# Designing a nanobody against a Panacea domain protein

The target is the antitoxin SocA-like Panacea domain-containing protein from Eubacteriales: MAVSIFDVANYFLSKIDFGSGGSITPLKLQKLTYYAQAWYLVFYDRPLFGEHFEAWAHGPANPELFRLYKGYGWRSIEPLDDFCPNMFSDEQIEHLDEVWEAYGMYDGKYLENLTHQEDPWLEARGGCRAGDICDNIITQDSMKRYYSKVLQESNAQ

The starting nanobody, numbered sequentially like the target, is: QVQLQESGGGLVQAGGSLRLSCAASGSNTFILTMGWYRQAPGKQRELVAVIILKAKSYADSVKGRFTISRDNAKNTVYLQMDSLRPEDTAVYYCNAKQGSRSSGEYWGQGTQVTVSS

In silico complex, binder last:
């Protein structure tokens, strides 16, 4: 069963815990779904979902996810308290939880700055200047190549 | 700015076990990779184990005897060392890396592990 970027987004919105100070803006949601896809490509050698990311000025973004949450602007999105994650396998849940634990404490601007330093976004920007409108596709191959390299370089002696 | 504090080193008989801990503190900084290195007298520092998300990797000399783990809630990495041998004697260093291209790298002060025969 194929899951969508929207299923993944809803999963992260269900993880919000006000007691821990967690919140998710549209910008943060884009980055969380991006990292979920990036690391899934590395660990499972296939995409988690089929939707693509573009190299926007504010980092990797999916246009459809943007349009869905555009009304929140820079504000926190409402938590999903009753989301049922039955479309996910146990392995996929474990993966999403690991992504949440690694990235979820950081705000969207911090995560945006991380992506600006990483090859998939940089390569897709090509000749676009910082701040320019750019909708070039960040390919799954570019994502897999870069994050696999990060994994391999950490293992080098 | 990240500070790493190792603990759990000491003297142990061959065949024994130790558990090293390394807590990362003072950080609002993203840490993707945590790991353990070791340096024996007169040798170069060598990788022992590394953990990135769920992925774990080990030096060939410790596979099957050492286990790395991470507790994200405590921002702490562990090295369980079993079936210790005299050649495991070294200073063990905790290492943390933010990511890749512009990433910071941080080291602990090291903790001595001595395995007597």
């Amino acid at each position: 069963m194929a899951v969508s970027i929207f299923d993944v987004a809803n999963y992260f919105l269900s993880k919000i815990d006000f007691g821990s100070g967690g919140s998710i803006t549209p910008l943060k949601l884009q980055k969380l779904t991006y990292y979920a896809q990036a690391w899934y490509l590395v660990f499972y050698d296939r995409p988690l979902f089929g939707e693509h990311f573009e190299a926007w000025a504010h980092g990797p973004a999916n246009p459809e996810l943007f349009r869905l949450y555009k009304g929140y602007g820079w504000r926190s999105i409402e938590p999903l308290d009753d989301f049922c994650p039955n479309m996910f396998s146990d392995e996929q849940i474990e993966h999403l939880d690991e992504v949440w634990e690694a990235y979820g404490m950081y705000d969207g601007k911090y995560l945006e700055n991380l992506t600006h330093q990483e090859d998939p976004w940089l390569e897709a920007r090509g000749g676009c200047r910082a701040g320019d409108i750019c909708d070039n596709i960040i390919t799954q191959d570019s994502m897999k190549r870069y994050y696999s390299k990060v994994l391999q370089e950490s293992n080098a002696q | 700015q990240v500070q790493l504090q190792e603990s759990g080193g000491g003297l142990v008989q061959a065949g024994g076990s130790l558990r090293l801990s390394c807590a990362a503190s003072g950080s609002n900084t993203f840490i993707l990779t945590m790991g353990w290195y070791r340096q024996a007298p007169g040798k170069q520092r060598e990788l022992v184990a590394v953990i990135i998300l769920k992925a774990k990797s080990y030096a060939d000399s410790v596979k099957g005897r050492f286990t790395i783990s991470r507790d994200n809630a405590k921002n702490t990495v562990y090295l369980q060392m079993d079936s210790l041998r005299p050649e495991d004697t070294a200073v063990y260093y905790c290492n943390a890396k933010q990511g890749s291209r512009s990433s910071g790298e941080y080291w602990g002060q090291g903790t001595q592990v001595t395995v007597s025969s």

Every structure and binding outcome described here comes from computational prediction, not measurement.

## Step 1: S102->N

If you make S102->N in the binder's CDR3, predicted binding stays put. Neither serine nor asparagine holds a steady contact with the target, and the loss of binder S100's hydrogen bond to target Y146 has no evident cost. The starting sequence remains the working design.

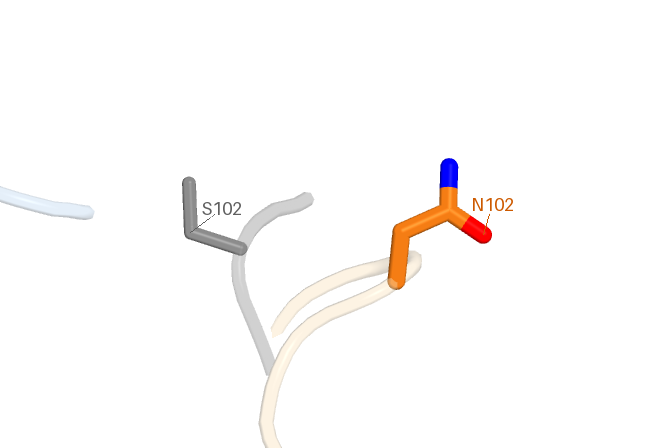
S102->N is shown with no target residue close enough to draw; close-ups colour old side chains gray, new ones orange and target residues blue. Only one of the repeated predictions is pictured each time, with dashes for its possible hydrogen bonds; a bond that most other predictions lack is treated as absent in the text.

## Step 2: T33->A, I52->L, G99->F

The modelled interface after T33->A, I52->L and G99->F is plausibly far more stable. In CDR3, G99 has no steady contact, whereas phenylalanine lies against target V150, E153 and S154. In CDR1, A33 gives up threonine's hydrogen bond to target S154. In CDR2, L52 keeps target W39 and L151 but leaves S154.

Burying a new aromatic ring is a likely source of the gain, although the substitutions are not tested separately. All three enter the working design.

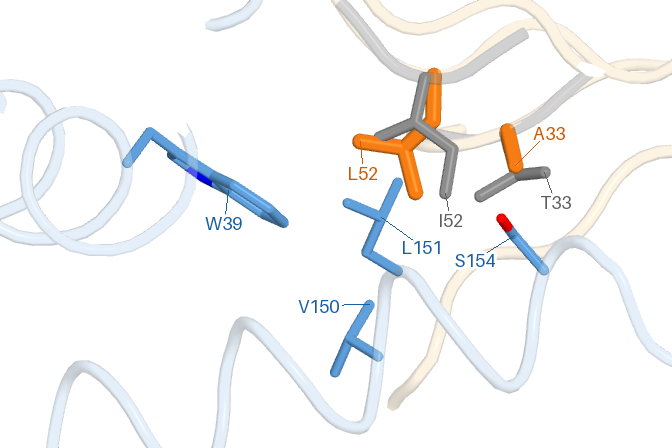
I52->L and T33->A are shown with target W39, V150, L151 and S154.

## Step 3: T29->W, L53->K, F99->L

Applied to this binder, T29->W, L53->K and F99->L are predicted to be highly detrimental to binding. The variant cannot be placed reliably, so its contacts are unknown. Lysine brings a charge where CDR2's L53 meets the aromatic target residues W39 and F43, which may be costly. The bulkier W29 and the missing F99 ring could also contribute. The working design is unchanged.

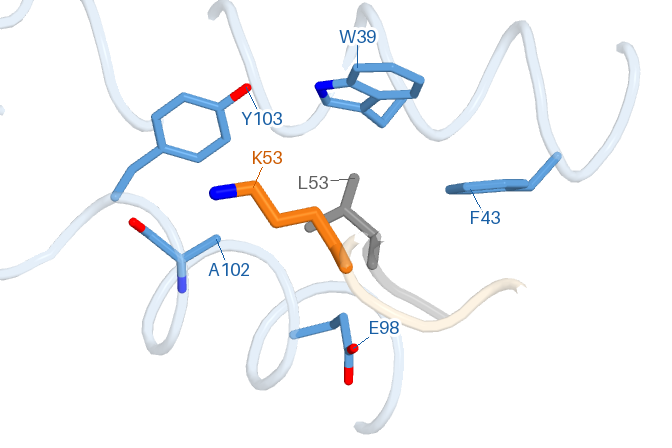
L53->K is laid onto the earlier pose near target W39, F43 and Y103.

## Step 4: I31->W, L53->E, S102->N

Should I31->W, L53->E and S102->N be made, recognition of the target is expected to deteriorate sharply. No trustworthy pose emerges. S102->N was neutral in the starting design, so suspicion falls on the other two: tryptophan adds bulk where I31 only grazes target Y106, and glutamate places a charge beside target W39 and F43. None is kept.

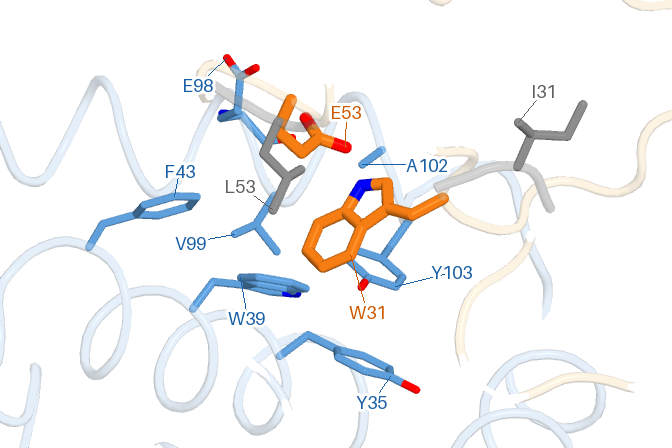
I31->W and L53->E are laid onto the earlier pose near target Y35, W39, F43 and Y103.

## Step 5: V50->L, F99->M, S102->G

If you make V50->L, F99->M and S102->G, predicted binding goes down steeply. L50 in CDR2 keeps target S154 but loses N155, while M99 keeps target E153 and S154 but loses V150. A flexible methionine may cover this surface less well than a flat ring. Position 102 stays unengaged, and a new hydrogen bond from binder S57 to target N155 does not compensate. The working design stands.

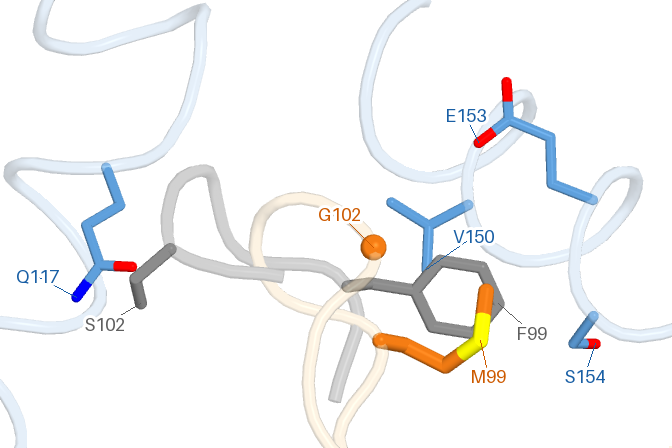
F99->M and S102->G are shown with target Q117, V150, E153 and S154.

## Step 6: N28->G, F30->P, F99->Y

The modelled interface after N28->G, F30->P and F99->Y is plausibly less stable. Y99 preserves phenylalanine's contacts and adds hydrogen bonds to the backbone of target E153 and S154, and G28 gains a backbone hydrogen bond to target Y110. However, P30 loses F30's contact with target Y103 and its backbone bond to Y110, while binder L32 leaves target W39. The lost CDR1 packing may outweigh the added bonds. The variant is set aside.

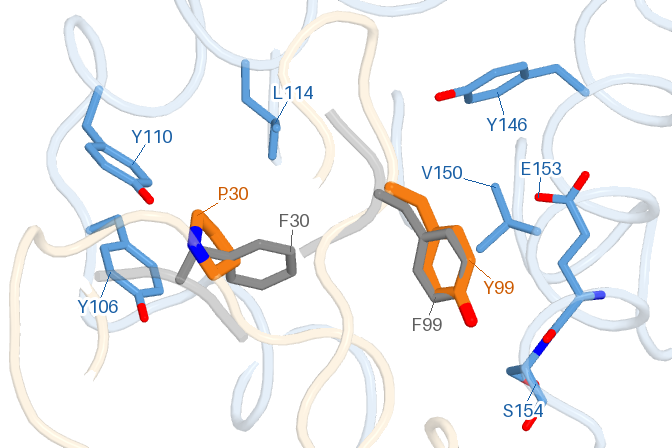
F99->Y and F30->P are shown with target Y106, Y110, L114, V150, E153 and S154.

## Step 7: S100->G

Applied to this binder, S100->G is predicted to be beneficial for binding. Serine only brushes target Q117, whereas glycine forms a backbone hydrogen bond to target Y146. Binder R101 gains a backbone-to-backbone bond with target Q117, and binder K54 settles against target Y44 and E98.

This lone substitution can take the credit. Glycine allows backbone angles that other residues disfavor, which probably lets CDR3 fit more closely. G100 joins the working design.

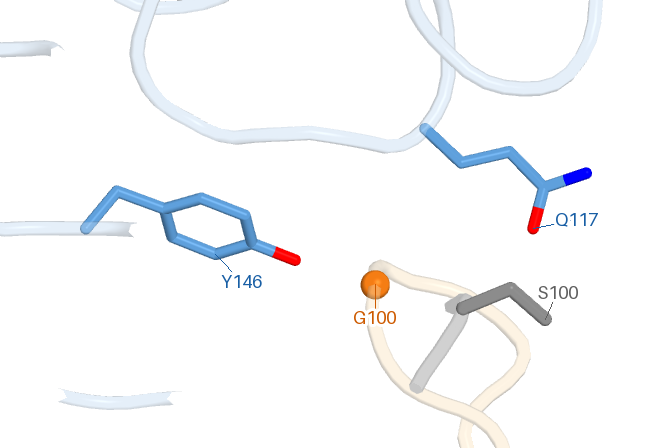
S100->G is shown with target Q117 and Y146.

## Step 8: L53->W, A55->M, S102->L

Should L53->W, A55->M and S102->L be made, predicted recognition deteriorates greatly. Yet each new residue touches more of the target: W53 extends beyond W39 and F43 to E98, V99, A102 and Y103, M55 adds L151, and L102 engages Q117. Elsewhere, binder K54 loses its packing against target Y44, and framework contacts shift.

The contacts do not readily explain the result, though the added bulk may disturb the fit. The working design is retained.

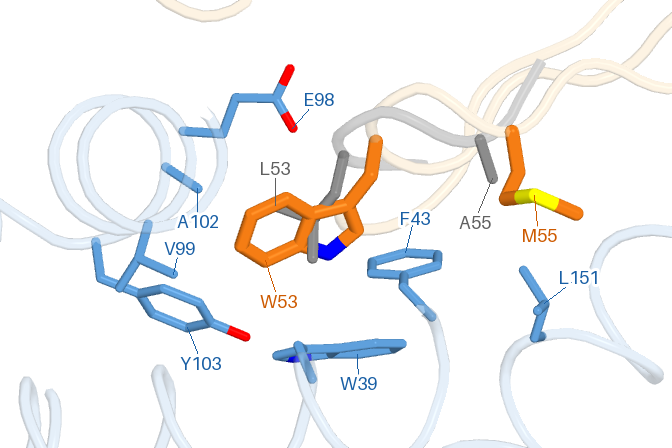
L53->W and A55->M are shown with target W39, F43, A102, Y103 and L151.

## Step 9: L53->P, K97->S, G100->E

If you make L53->P, K97->S and G100->E, expected binding falls sharply, and no dependable pose is found. Each replaces an interacting residue: L53 contacts target W39 and F43, K97 rests against target S154, and G100 bonds to target Y146. Proline and glutamate also restrict the backbone more than their predecessors, so distorted loops are one possible cause. None is carried forward.

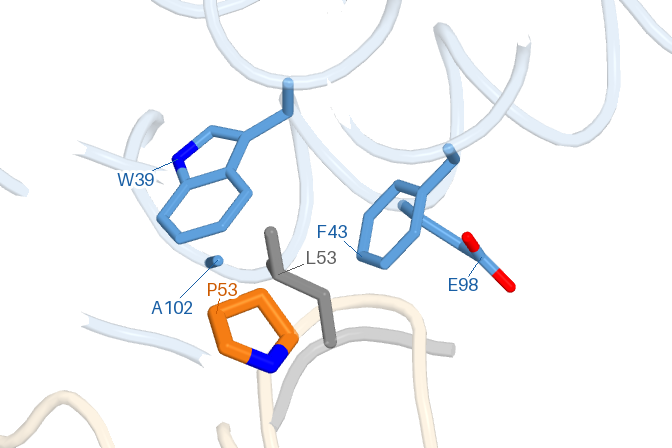
L53->P is laid onto the earlier pose near target W39, F43, E98 and A102.

## Step 10: N28->P, T29->S, R101->Y

The predicted interface after N28->P, T29->S and R101->Y is plausibly less stable. P28 loses asparagine's backbone hydrogen bond to target Y110, although S29 gains one to target Y106. Y101 still meets target Q117, but lacks arginine's backbone bond there and its reach to target L122. Binder K54 also loses packing against target Y44 and E98. These losses probably outweigh the gain, and the working design stays.

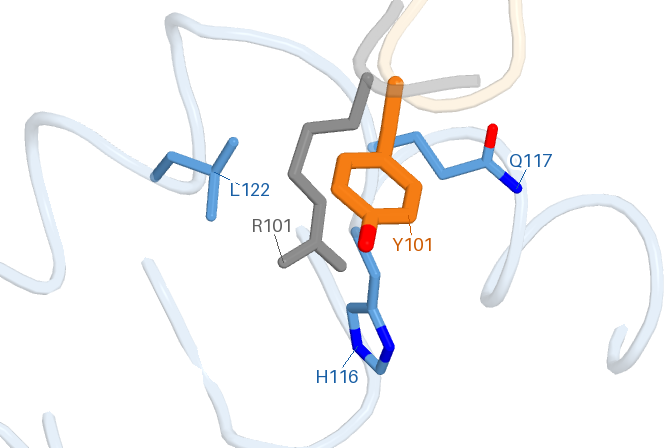
R101->Y is shown with target H116, Q117 and L122.

## Step 11: L32->G, F99->L, G100->R

Applied together, L32->G, F99->L and G100->R are predicted to be severely detrimental to binding. The pose is too uncertain to assign contacts. The substitutions remove the side chain touching target W39, the ring covering target V150 and the glycine bonded to target Y146, and any of these could matter. They are discarded.

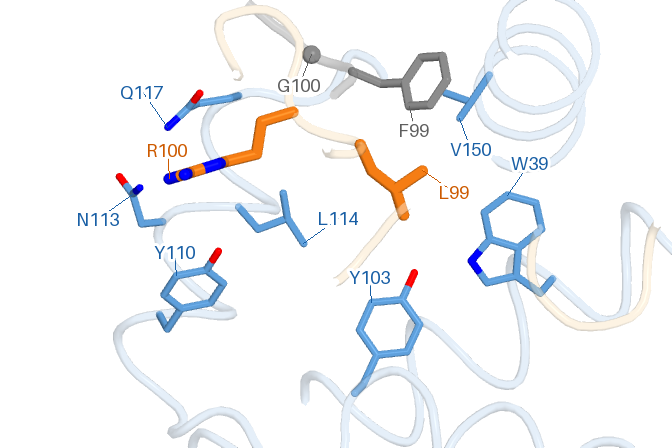
F99->L and G100->R are shown with target residues including Y110, L114, Q117 and V150.

## Step 12: V50->I, A55->D, F99->A

Should V50->I, A55->D and F99->A be made, modelled recognition deteriorates markedly. I50 keeps valine's contacts, and D55 adds target L151 and a hydrogen bond to target N155. A99, however, abandons target V150, E153 and S154, and binder G100 loses its bond to target Y146. Dislodging CDR3 is a likely cost, as is placing aspartate against hydrophobic target F43. The working design is unchanged.

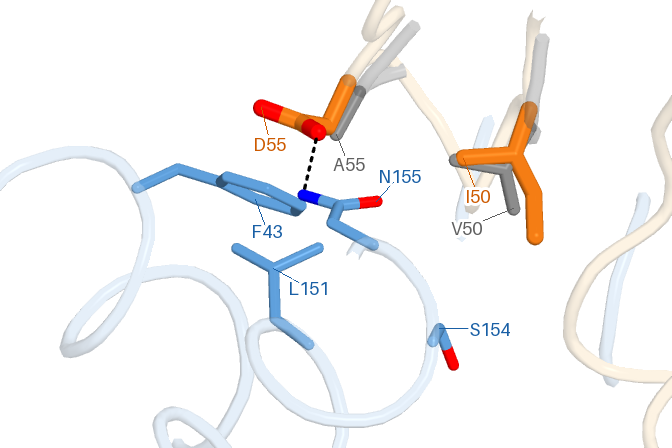
A55->D and V50->I are shown with target F43, L151, S154 and N155.

## Step 13: F30->Y, S57->D, S102->P

If you make F30->Y, S57->D and S102->P, predicted binding drops a long way. Y30 keeps target Y110 and L114 but loses Y103, Y106 and the backbone bond to Y110, suggesting that the extra hydroxyl fits this aromatic cluster poorly. D57, like serine, only skims target N155, and P102 has no steady contact. Framework residues Y37 and L47 also lose contacts with the target's C-terminal tail. The variant is dropped.

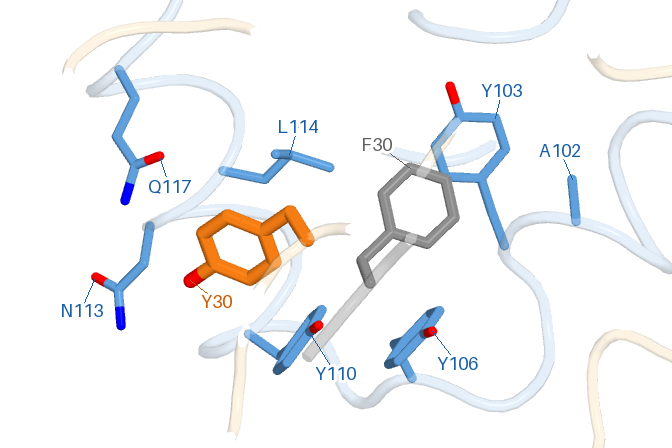
F30->Y is shown with target residues including Y103, Y106, Y110 and L114.

## Step 14: T29->M

The modelled interface after T29->M is plausibly as stable as before. Both side chains make only glancing contact with target Y106 and Y110, so methionine's extra length seems to offer nothing. The working design keeps T29.

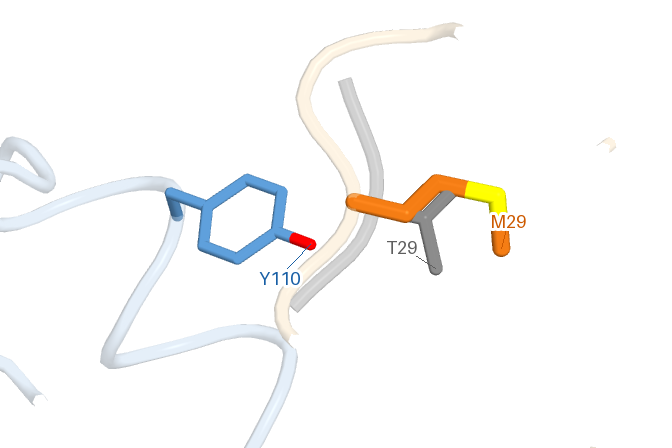
T29->M is shown with target Y110.

## Step 15: F30->V, F99->P, S102->G

Applied to this binder, F30->V, F99->P and S102->G are predicted to be detrimental to binding. V30 retains the target's tyrosine cluster but no longer reaches L114. P99 touches target L114 instead of V150, E153 and S154, and G102 makes no steady contact. The smaller side chains probably cover less of the target than the two rings do. Both phenylalanines and S102 stay.

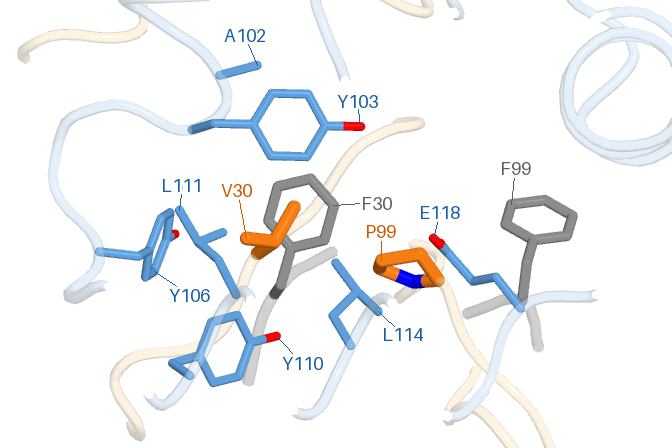
F30->V and F99->P are shown with target residues including Y103, Y106, Y110 and L114.

## Step 16: L52->D, L53->N, S57->A

Should L52->D, L53->N and S57->A be made, recognition is expected to deteriorate drastically. The complex cannot be modelled with confidence. The two leucines cover target W39, F43, V150 and L151, a hydrophobic surface that would poorly repay stripping water from aspartate and asparagine. That seems a likelier cause than changing S57, which scarcely meets target N155. The working design stands.

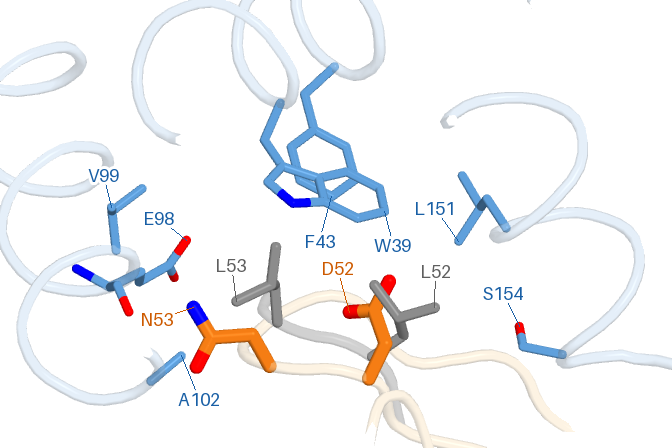
L52->D and L53->N are laid onto the earlier pose near target W39, F43 and L151.

## Step 17: L32->N, S57->R, Q98->N

If you make L32->N, S57->R and Q98->N, predicted binding goes up. The long R57 side chain lies along target N155 and A156, where serine made little contact. Binder V50 and A55 also gain A156, while framework Y37 and L47 lose some tail contacts. N32 meets target V150 rather than W39, and position 98 remains unengaged. A better CDR2 fit against the tail may explain the gain, but no substitution is isolated. All three enter the working design.

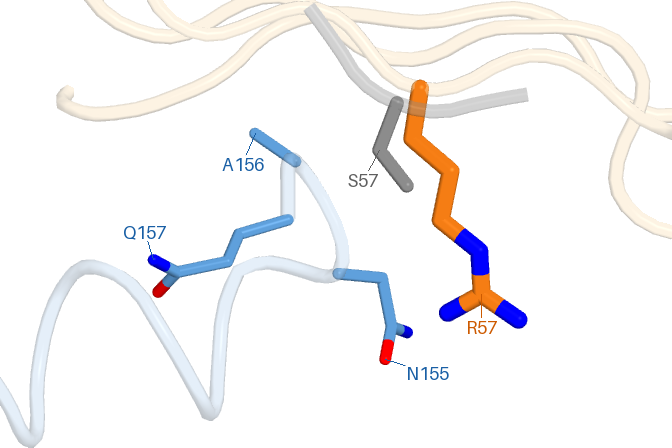
S57->R is shown with target N155, A156 and Q157.

## What this target wants from a binder

The best design carries L32->N, T33->A, I52->L, S57->R, Q98->N, G99->F and S100->G. It has a confidently modelled interface and is predicted to bind far better than the starting nanobody.

Its sequence is: QVQLQESGGGLVQAGGSLRLSCAASGSNTFINAMGWYRQAPGKQRELVAVILLKAKRYADSVKGRFTISRDNAKNTVYLQMDSLRPEDTAVYYCNAKNFGRSSGEYWGQGTQVTVSS

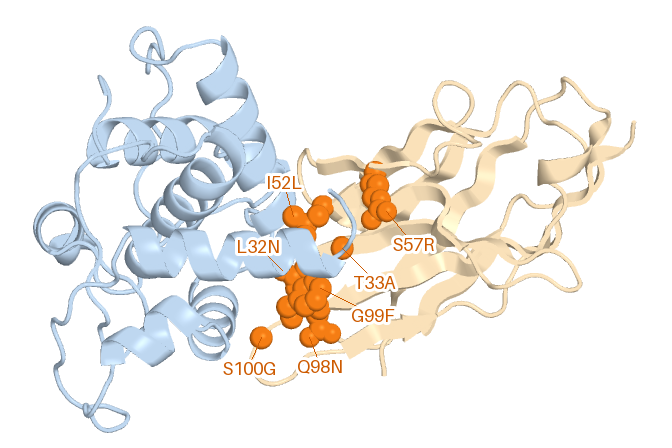
The final complex shows the target in pale blue, the binder in pale orange and side chains that differ from the start as orange spheres.

The predictions favor three hydrophobic anchors. In CDR1, F30 sits against target Y103, Y106, Y110 and L114. In CDR2, L52 and L53 cover target W39, F43 and L151. In CDR3, F99 lies across target V150, E153 and S154.

Around these, the models favor glycine at binder position 100, bonded to target Y146, and a long R101 reaching target Q117 and L122. Binder K54 supplies a hydrogen bond to target Y44, and R57 follows the tail. Positions 29 and 102 each tolerate the substitution tested alone, without predicted benefit.

The predictions argue against charged, polar, proline or oversized residues at binder position 53, and against replacing F30, F99 or G100. These warnings come from combined substitutions, so individual blame remains an inference. Extra contacts alone do not ensure better predicted binding, especially when an existing anchor is altered.